# Designing a minibinder against a PemK-like, MazF-like toxin

The target is a PemK-like, MazF-like toxin of a type II toxin-antitoxin system.

Target sequence: MKKGDIVLVAFPFSDGPVKKLRPAVVLVSEDGYGDVCLSFVTSRLQRRSEFCIVLQTTAKSGLKAPSMVQLNKIVTLHRDHIQGQIGTVGMAEIQSIDAMLLEMFQL

Starting binder: MDAEEAKRVSIKAMEVFLEDNPEDKNIQELLEEYKNGEDVTASDLAQIYWLGQEEPSLSPKLIAVLMELLKLIEEANAQ

A model of the two together, with the target as the first chain:
């Protein structure tokens, strides 16, 4: 699992009528404790903000719907919450993600 | 996971989604791909489930089909 991978995340703590399952982009690969830093993906394009990067529906990404990663919605989770890999983002998308992270964190 | 059941439930779920979102061209195209014989993968099941979850209001009909999808997703993960 590496930066730019698109993974499926399960949320066993949901109180709703259905289990939460969401794609996310890996920002920081697994540390020595098994923790991974992720940003969530949404198909709801009307939720676009300045922190969103559009993700392409390609064979490499594996995404089935027009999507964006919401870089301001960061979570750290143990790898056991990751149920599989959908694909990976492209080179141009990594560059956009990096640029947005620098701007967002004022680096 | 039973491939025929996975396709049947996936088609059902996309049809339920389109009842509330009849102008969604992406789901229309995806539905036609599976109706024309494309196989449903475990990733496909999970993404169809995810797309249904993003509805701002989960009707009882949508909840029922999402629960069917989740059962298949869990069977696929358990192998």
């Amino acid at each position: 699992m590496k930066k730019g991978d698109i993974v499926l995340v399960a949320f066993p703590f949901s109180d709703g009528p259905v289990k939460k399952l969401r794609p996310a982009v890996v920002l920081v690969s697994e540390d020595g404790y098994g923790d991974v830093c992720l940003s969530f993906v949404t198909s709801r394009l009307q939720r676009r903000s300045e922190f969103c990067i559009v993700l392409q529906t390609t064979a490499k990404s594996g995404l089935k719907a027009p999507s964006m990663v919401q870089l301001n919605k960061i979570v750290t989770l143990h790898r056991d919450h990751i149920q599989g890999q959908i694909g990976t983002v492209g080179m141009a998308e990594i560059q956009s993600i990096d640029a947005m992270l620098l701007e967002m964190f004022q680096l | 996971m039973d491939a025929e059941e996975a396709k049947r439930v996936s088609i059902k779920a996309m049809e339920v989604f389109l009842e509330d979102n009849p102008e969604d061209k992406n789901i229309q195209e995806l539905l036609e791909e599976y109706k024309n014989g494309e196989d449903v993968t475990a990733s496909d099941l999970a993404q169809i489930y995810w797309l249904g979850q993003e509805e701002p209001s989960l009707s009882p009909k949508l909840i029922a089909v999402l629960m069917e999808l989740l059962k298949l997703i869990e069977e696929a993960n358990a192998q």

All structures and binding outcomes here are computed predictions, not measurements.

## E74L

The E74L mutant is predicted to bind less tightly than the starting binder. E74, on binder helix 4, forms a salt bridge with target K19. Leucine has no charge to offer and finds no lasting contact, which probably explains the loss. The starting binder remains the working design.

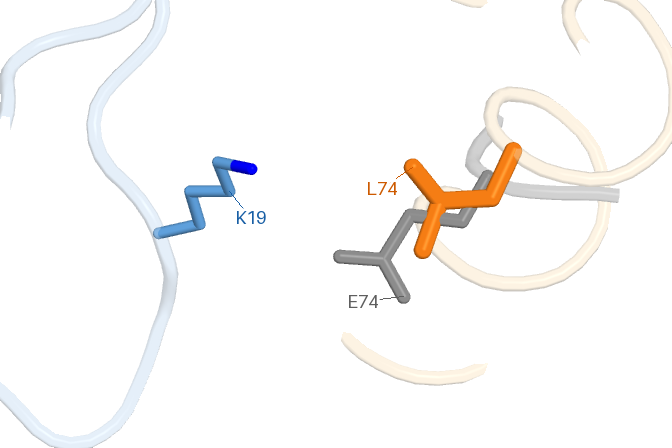
E74L beside target K19, with the old side chain in gray, the new one in orange and target residues in blue. These views use one predicted model apiece and draw its polar contacts as dashes; the text follows the consensus of the predictions, so the two can differ.

## Q47I+W50V+L70S

The sequence containing Q47I+W50V+L70S is expected to bind far more loosely. On binder helix 3, Q47 hydrogen-bonds to the backbone of target G62 and K64, while W50 lies against target P23, V41, T42 and S43. Binder L70 rests on target K19. Removing an amide and shrinking two hydrophobic side chains leaves no reliably placed complex, though no single substitution can be blamed.

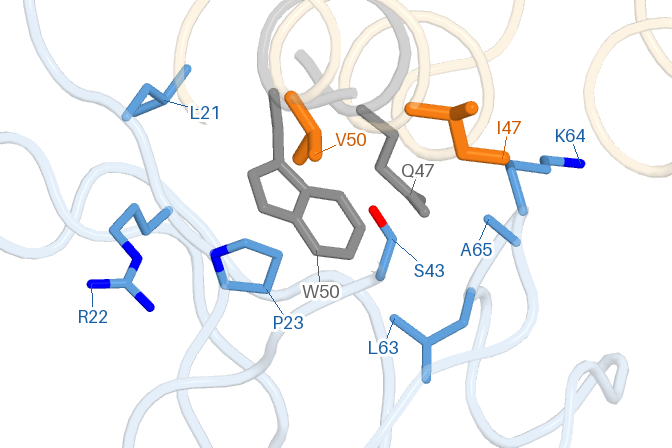
W50V and Q47I laid onto the earlier pose, near target L21 to P23, S43 and L63 to A65.

## N26T

N26T is predicted to leave binding about unchanged. N26, on binder helix 2, hydrogen-bonds to the backbone of target K64 and touches A65 and P66. The shorter threonine keeps only the A65 contact, so the others seem dispensable. The working design retains N26.

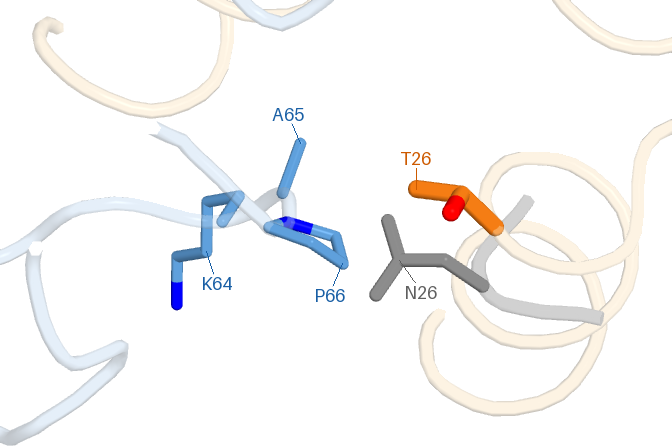
N26T beside target K64, A65 and P66.

## E55A+S57E+L70Y

With E55A+S57E+L70Y, predicted binding improves. In the binder loop after helix 3, E55 only grazes target R44, whereas A55 hydrogen-bonds to it through its own backbone. Binder position 57 has no lasting contact either way. Y70 lies against target K19 as leucine did, and its ring may suit the lysine's long, charged side chain. The individual contributions are unresolved, and all three enter the working design.

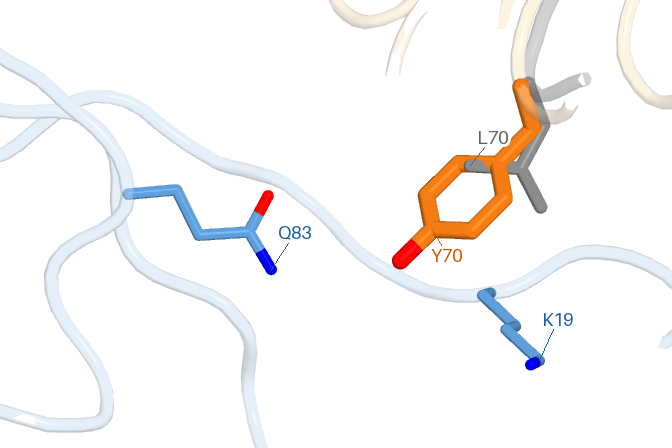
L70Y with target K19 and Q83.

## E33A

E33A helps modelled binding. Neither residue at this helix 2 position holds a contact with the target, but other contacts shift. Binder Y49 and I63 now reach target V18, and binder M67 reaches P17, while binder N77 loses its hydrogen bond to target Q83. Alanine favors helices and may subtly change how the binder sits, an indirect effect at best. E33A joins the working design.

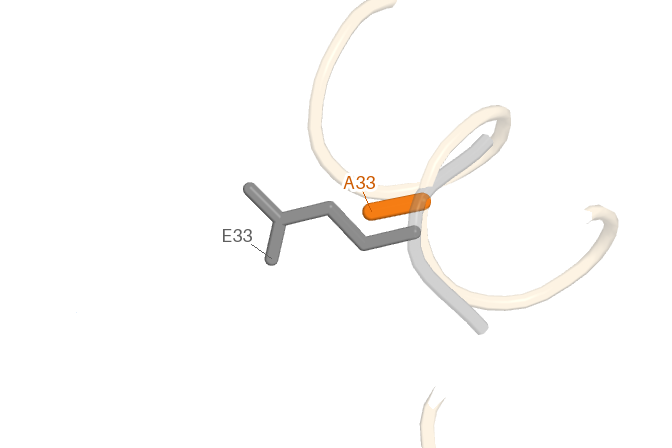
E33A, with no target residue close enough to draw.

## Y34S+I63F+L66M

The Y34S+I63F+L66M mutant is predicted to bind much less tightly than the working design. Binder Y34 loses only a marginal contact with target K64. On helix 4, I63 covers target P17 and V18, but F63 keeps only V18, and M66 gives up the V18 contact that leucine makes. Binder M67 shifts from P17 to V18, and binder Q53 loses its hydrogen bond to the target K19 backbone. Despite a few new contacts, the fit around this target loop appears disturbed.

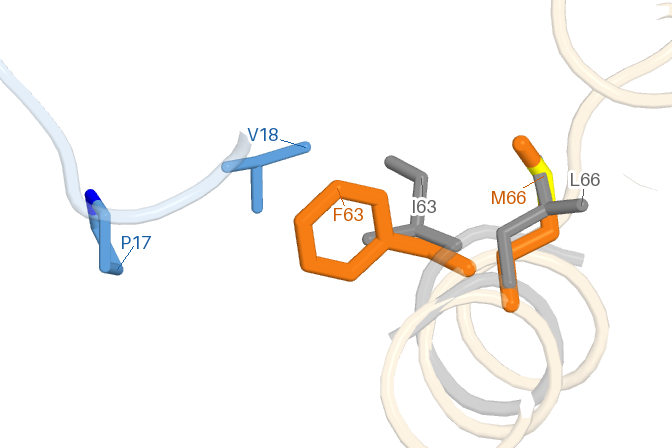
I63F and L66M beside target P17 and V18.

## D24H

The sequence containing D24H is expected to bind more loosely. Neither side chain in this binder loop engages the target. Elsewhere, binder Y49 loses target V18 and binder A55 loses its hydrogen bond to R44. The contacts do not show how the effect travels that far.

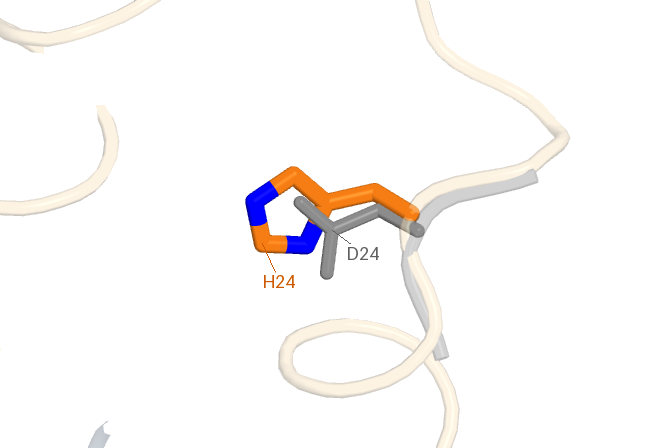
D24H, with no target residue within drawing range.

## L30A+W50S+L51Q

L30A+W50S+L51Q is predicted to weaken binding sharply. Binder L30 and L51 rest against target K64 and A65, respectively, and W50 covers the patch around P23 and V41. The replacements are all smaller or more polar, and no dependable binding arrangement emerges. Lost hydrophobic surface is the likely cause. Both mutants that shrink W50 fare badly, though neither isolates it.

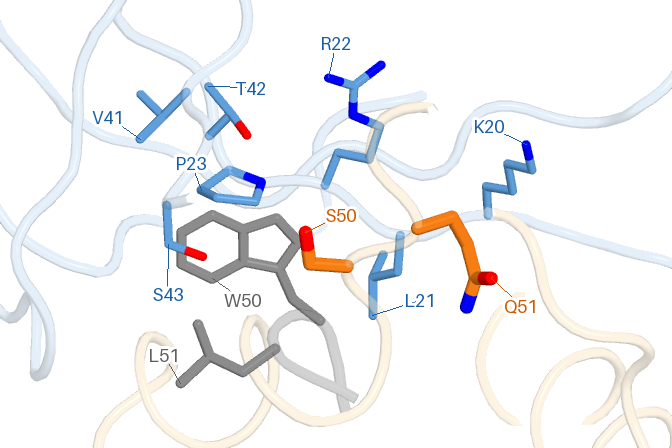
W50S and L51Q near target K20 to P23 and V41 to S43.

## Y34F+S43A+Q53M

With Y34F+S43A+Q53M, predicted binding is severely impaired. Binder position 34 loses its faint touch on target K64, and binder position 43 still only brushes target I86. The clearer change is on helix 3, where Q53 hydrogen-bonds to the backbone of target K19 and L21. Methionine keeps the contact with target V18 but cannot replace those bonds, and binder L66 also loses V18. The missing amide is the leading suspect, although it is not tested alone.

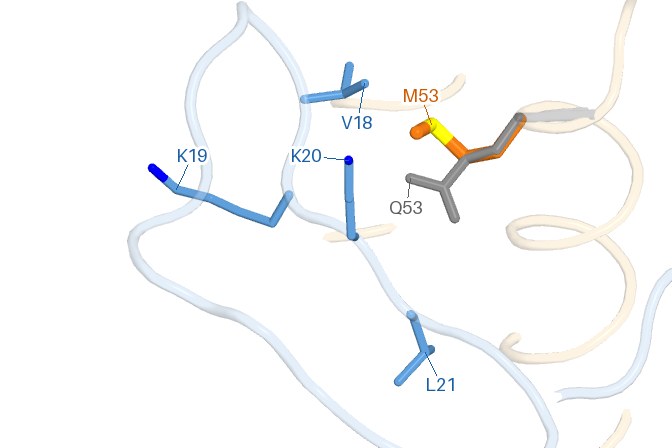
Q53M beside target V18, K19, K20 and L21.

## D44Q

D44Q badly hurts modelled binding. D44, on binder helix 3, forms a salt bridge with target K64. Glutamine is longer and neutral, and with it the binder has no well-defined position on the target. This lone substitution suggests that the charge pair is an anchor which polarity alone cannot replace.

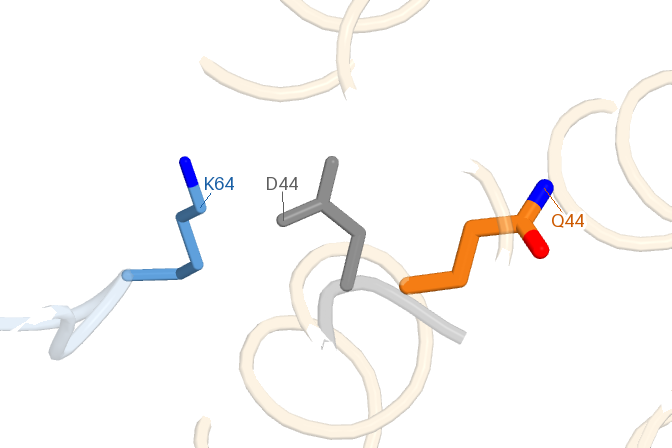
D44Q laid onto the earlier pose, beside target K64.

## Q47E

The Q47E mutant is predicted to bind far less tightly. Binder Q47 hydrogen-bonds to the backbone of target G62 and K64 and contacts L63, K64 and I86. Glutamate bonds to the K64 and A65 backbone instead, giving up G62 and I86. Binder Y34 gains a hydrogen bond to target K64, but binder Y49 and Q53 lose V18, and Q53 loses its K19 bond.

Glutamine can both donate and accept hydrogen bonds, whereas a charged glutamate only accepts. This target loop probably needs the donor, and a similar shape is not enough.

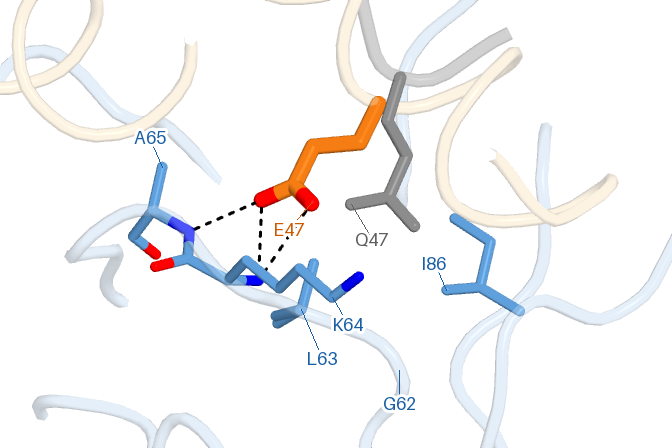
Q47E among target G62, L63, K64, A65 and I86.

## E54D+I73K+N77D

The sequence containing E54D+I73K+N77D is expected to bind much more loosely. E54, at the end of binder helix 3, hydrogen-bonds to target T42 and S43, and its backbone bonds to R44. On helix 4, I73 skims target L21 and Q83, and N77 touches Q83. The mutant has no trustworthy docked structure. Aspartate may be too short for the E54 network, but the two new charges on helix 4 could also contribute.

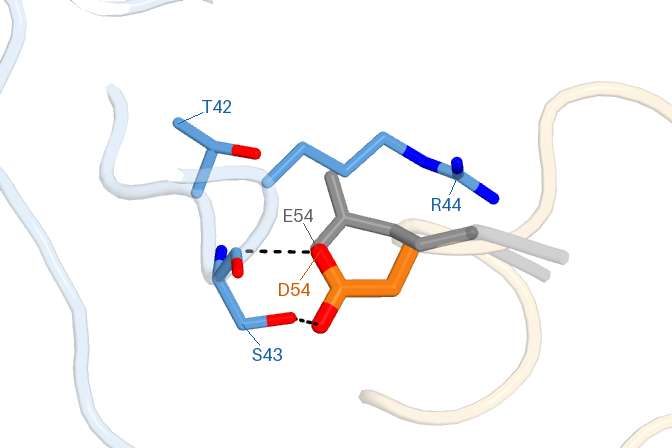
E54D beside target T42, S43 and R44.

## L30M+E32K+Y70L

L30M+E32K+Y70L is predicted to weaken binding. Binder M30 still touches target K64, L70 still touches K19, and position 32 stays clear of the target. The contacts that arrived with E33A disappear: binder Y49 and I63 lose target V18, and M67 loses P17. Several gains fail to compensate, including a salt bridge from binder E74 to target K19 that the working design lacks by this stage. The result fits a preference for tyrosine at 70 without proving it.

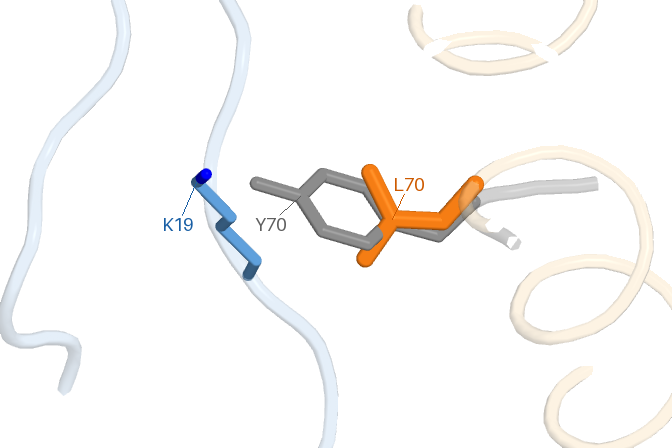
Y70L beside target K19.

## Q47E+Q53N+Y70F

With Q47E+Q53N+Y70F, predicted binding drops steeply, and the complex cannot be modelled with confidence. Q47E is already very costly alone and may suffice to explain this. Q53N shortens the binder amide that reaches the backbone of target K19 and L21, and Y70F removes a hydroxyl near K19, but neither can be judged separately.

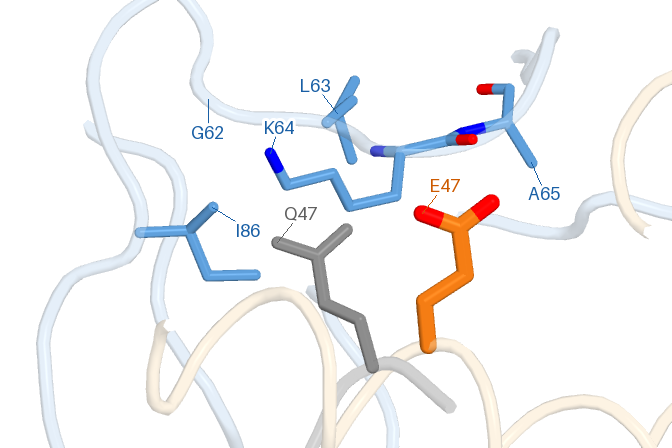
Q47E laid onto the earlier pose, among target G62 to A65 and I86.

## A33E+L58P+I63L

A33E+L58P+I63L hurts modelled binding. Binder positions 33 and 58 have no persistent target contact before or after, while leucine at 63 keeps target V18 but loses P17. Undoing the favorable E33A, stiffening a loop with proline and uncovering P17 could each play a part.

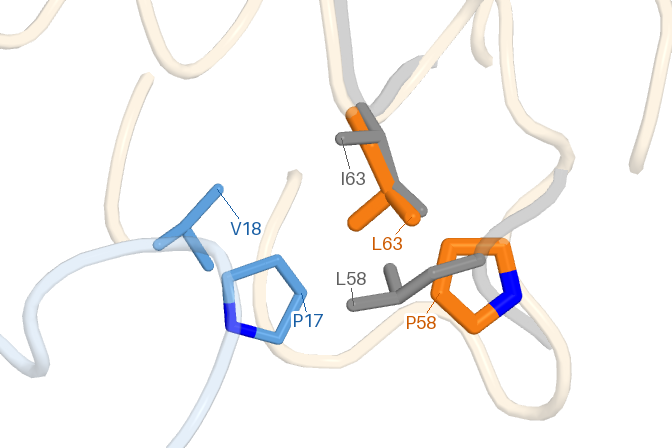
I63L and L58P with target P17 and V18.

## E54V

The E54V mutant is predicted to bind far less tightly, and its placement on the target becomes uncertain. Valine is short, branched and nonpolar, so it cannot reproduce the side-chain hydrogen bonds from binder E54 to target T42 and S43. Here the substitution stands alone, which points to E54 as another anchor.

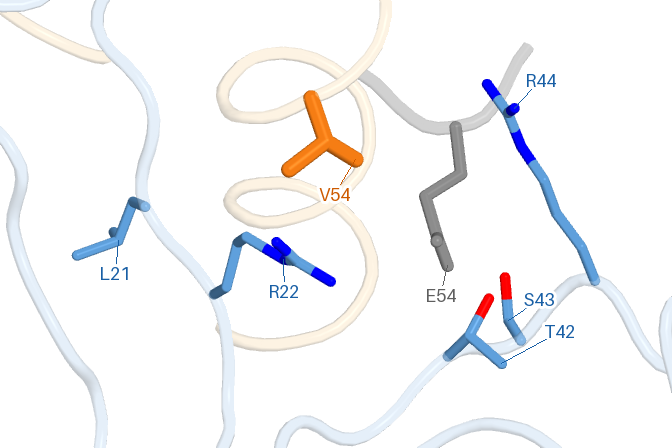
E54V laid onto the earlier pose, near target L21, R22 and T42 to R44.

## D44Y+E54R+L66P

The sequence containing D44Y+E54R+L66P is expected to bind far more loosely, with no credible bound structure. D44Y removes the binder's charge partner for target K64, and E54R puts a positive charge beside target R44. L66P replaces a contact to target V18 with a residue likely to distort binder helix 4. Any of these could be enough.

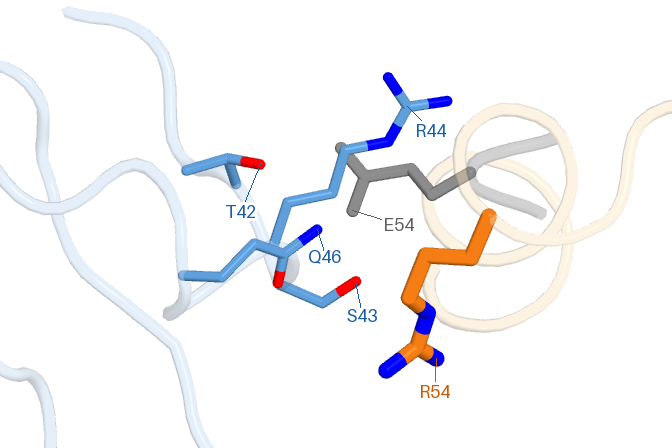
E54R laid onto the earlier pose, near target T42, S43, R44 and Q46.

## A46M

A46M is predicted to weaken binding. A46, on binder helix 3, sits against target L8. Methionine keeps that contact and adds target L21, so extra contact does not guarantee a better interface. The larger side chain may crowd a space that suits alanine.

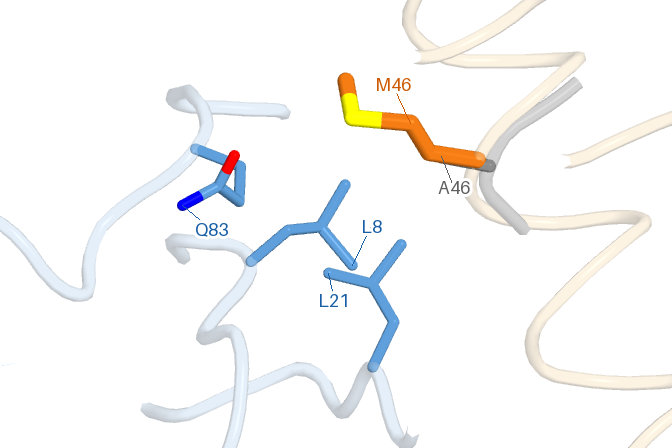
A46M near target L8, L21 and Q83.

## A55G

With A55G, predicted binding is greatly impaired, and the binder finds no convincing position. Binder A55 hydrogen-bonds to target R44 through its backbone, which glycine could in principle also do. Glycine's flexibility may instead loosen the end of helix 3, next to the E54 anchor.

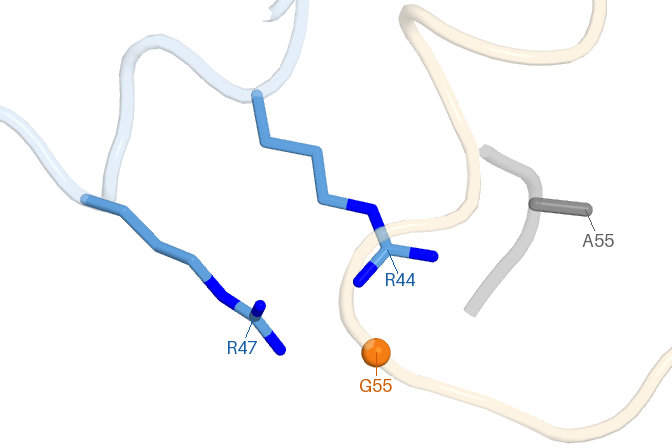
A55G laid onto the earlier pose, beside target R44 and R47.

## The final design

The best design carries E33A+E55A+S57E+L70Y. It has a confidently modelled interface and is predicted to bind far better than the starting binder.

Final sequence: MDAEEAKRVSIKAMEVFLEDNPEDKNIQELLEAYKNGEDVTASDLAQIYWLGQEAPELSPKLIAVLMELYKLIEEANAQ

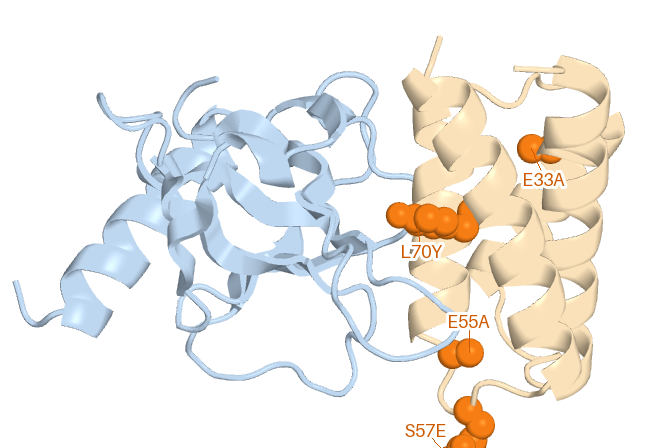
The final complex, with the target in pale blue, the binder in pale orange and the substituted side chains as orange spheres.

## What this target wants from a binder

The predictions favor an interface built on binder helix 3. Single substitutions support three polar anchors: an acidic D44 for target K64, a neutral amide at 47 for the backbone of target G62 and K64, and a glutamate at 54 for target T42 and S43. Combined mutants suggest, less firmly, keeping the large W50 over target P23 and V41, and Q53 against the K19 and L21 backbone.

Around this core, the predictions favor hydrophobic cover for target P17 and V18 from binder Y49, I63, L66 and M67. Tyrosine at binder 70 appears to suit target K19, and replacing nearby E74 with leucine is unfavorable in the starting binder. Alanine is preferred at binder 33, 46 and 55, while position 26 tolerates threonine.

The changes to avoid are neutralizing binder 44, making 47 acidic, stripping the polar group from 54, adding bulk at 46 and placing glycine at 55. Even binder positions without target contacts, such as 24 and 33, can shift predicted binding.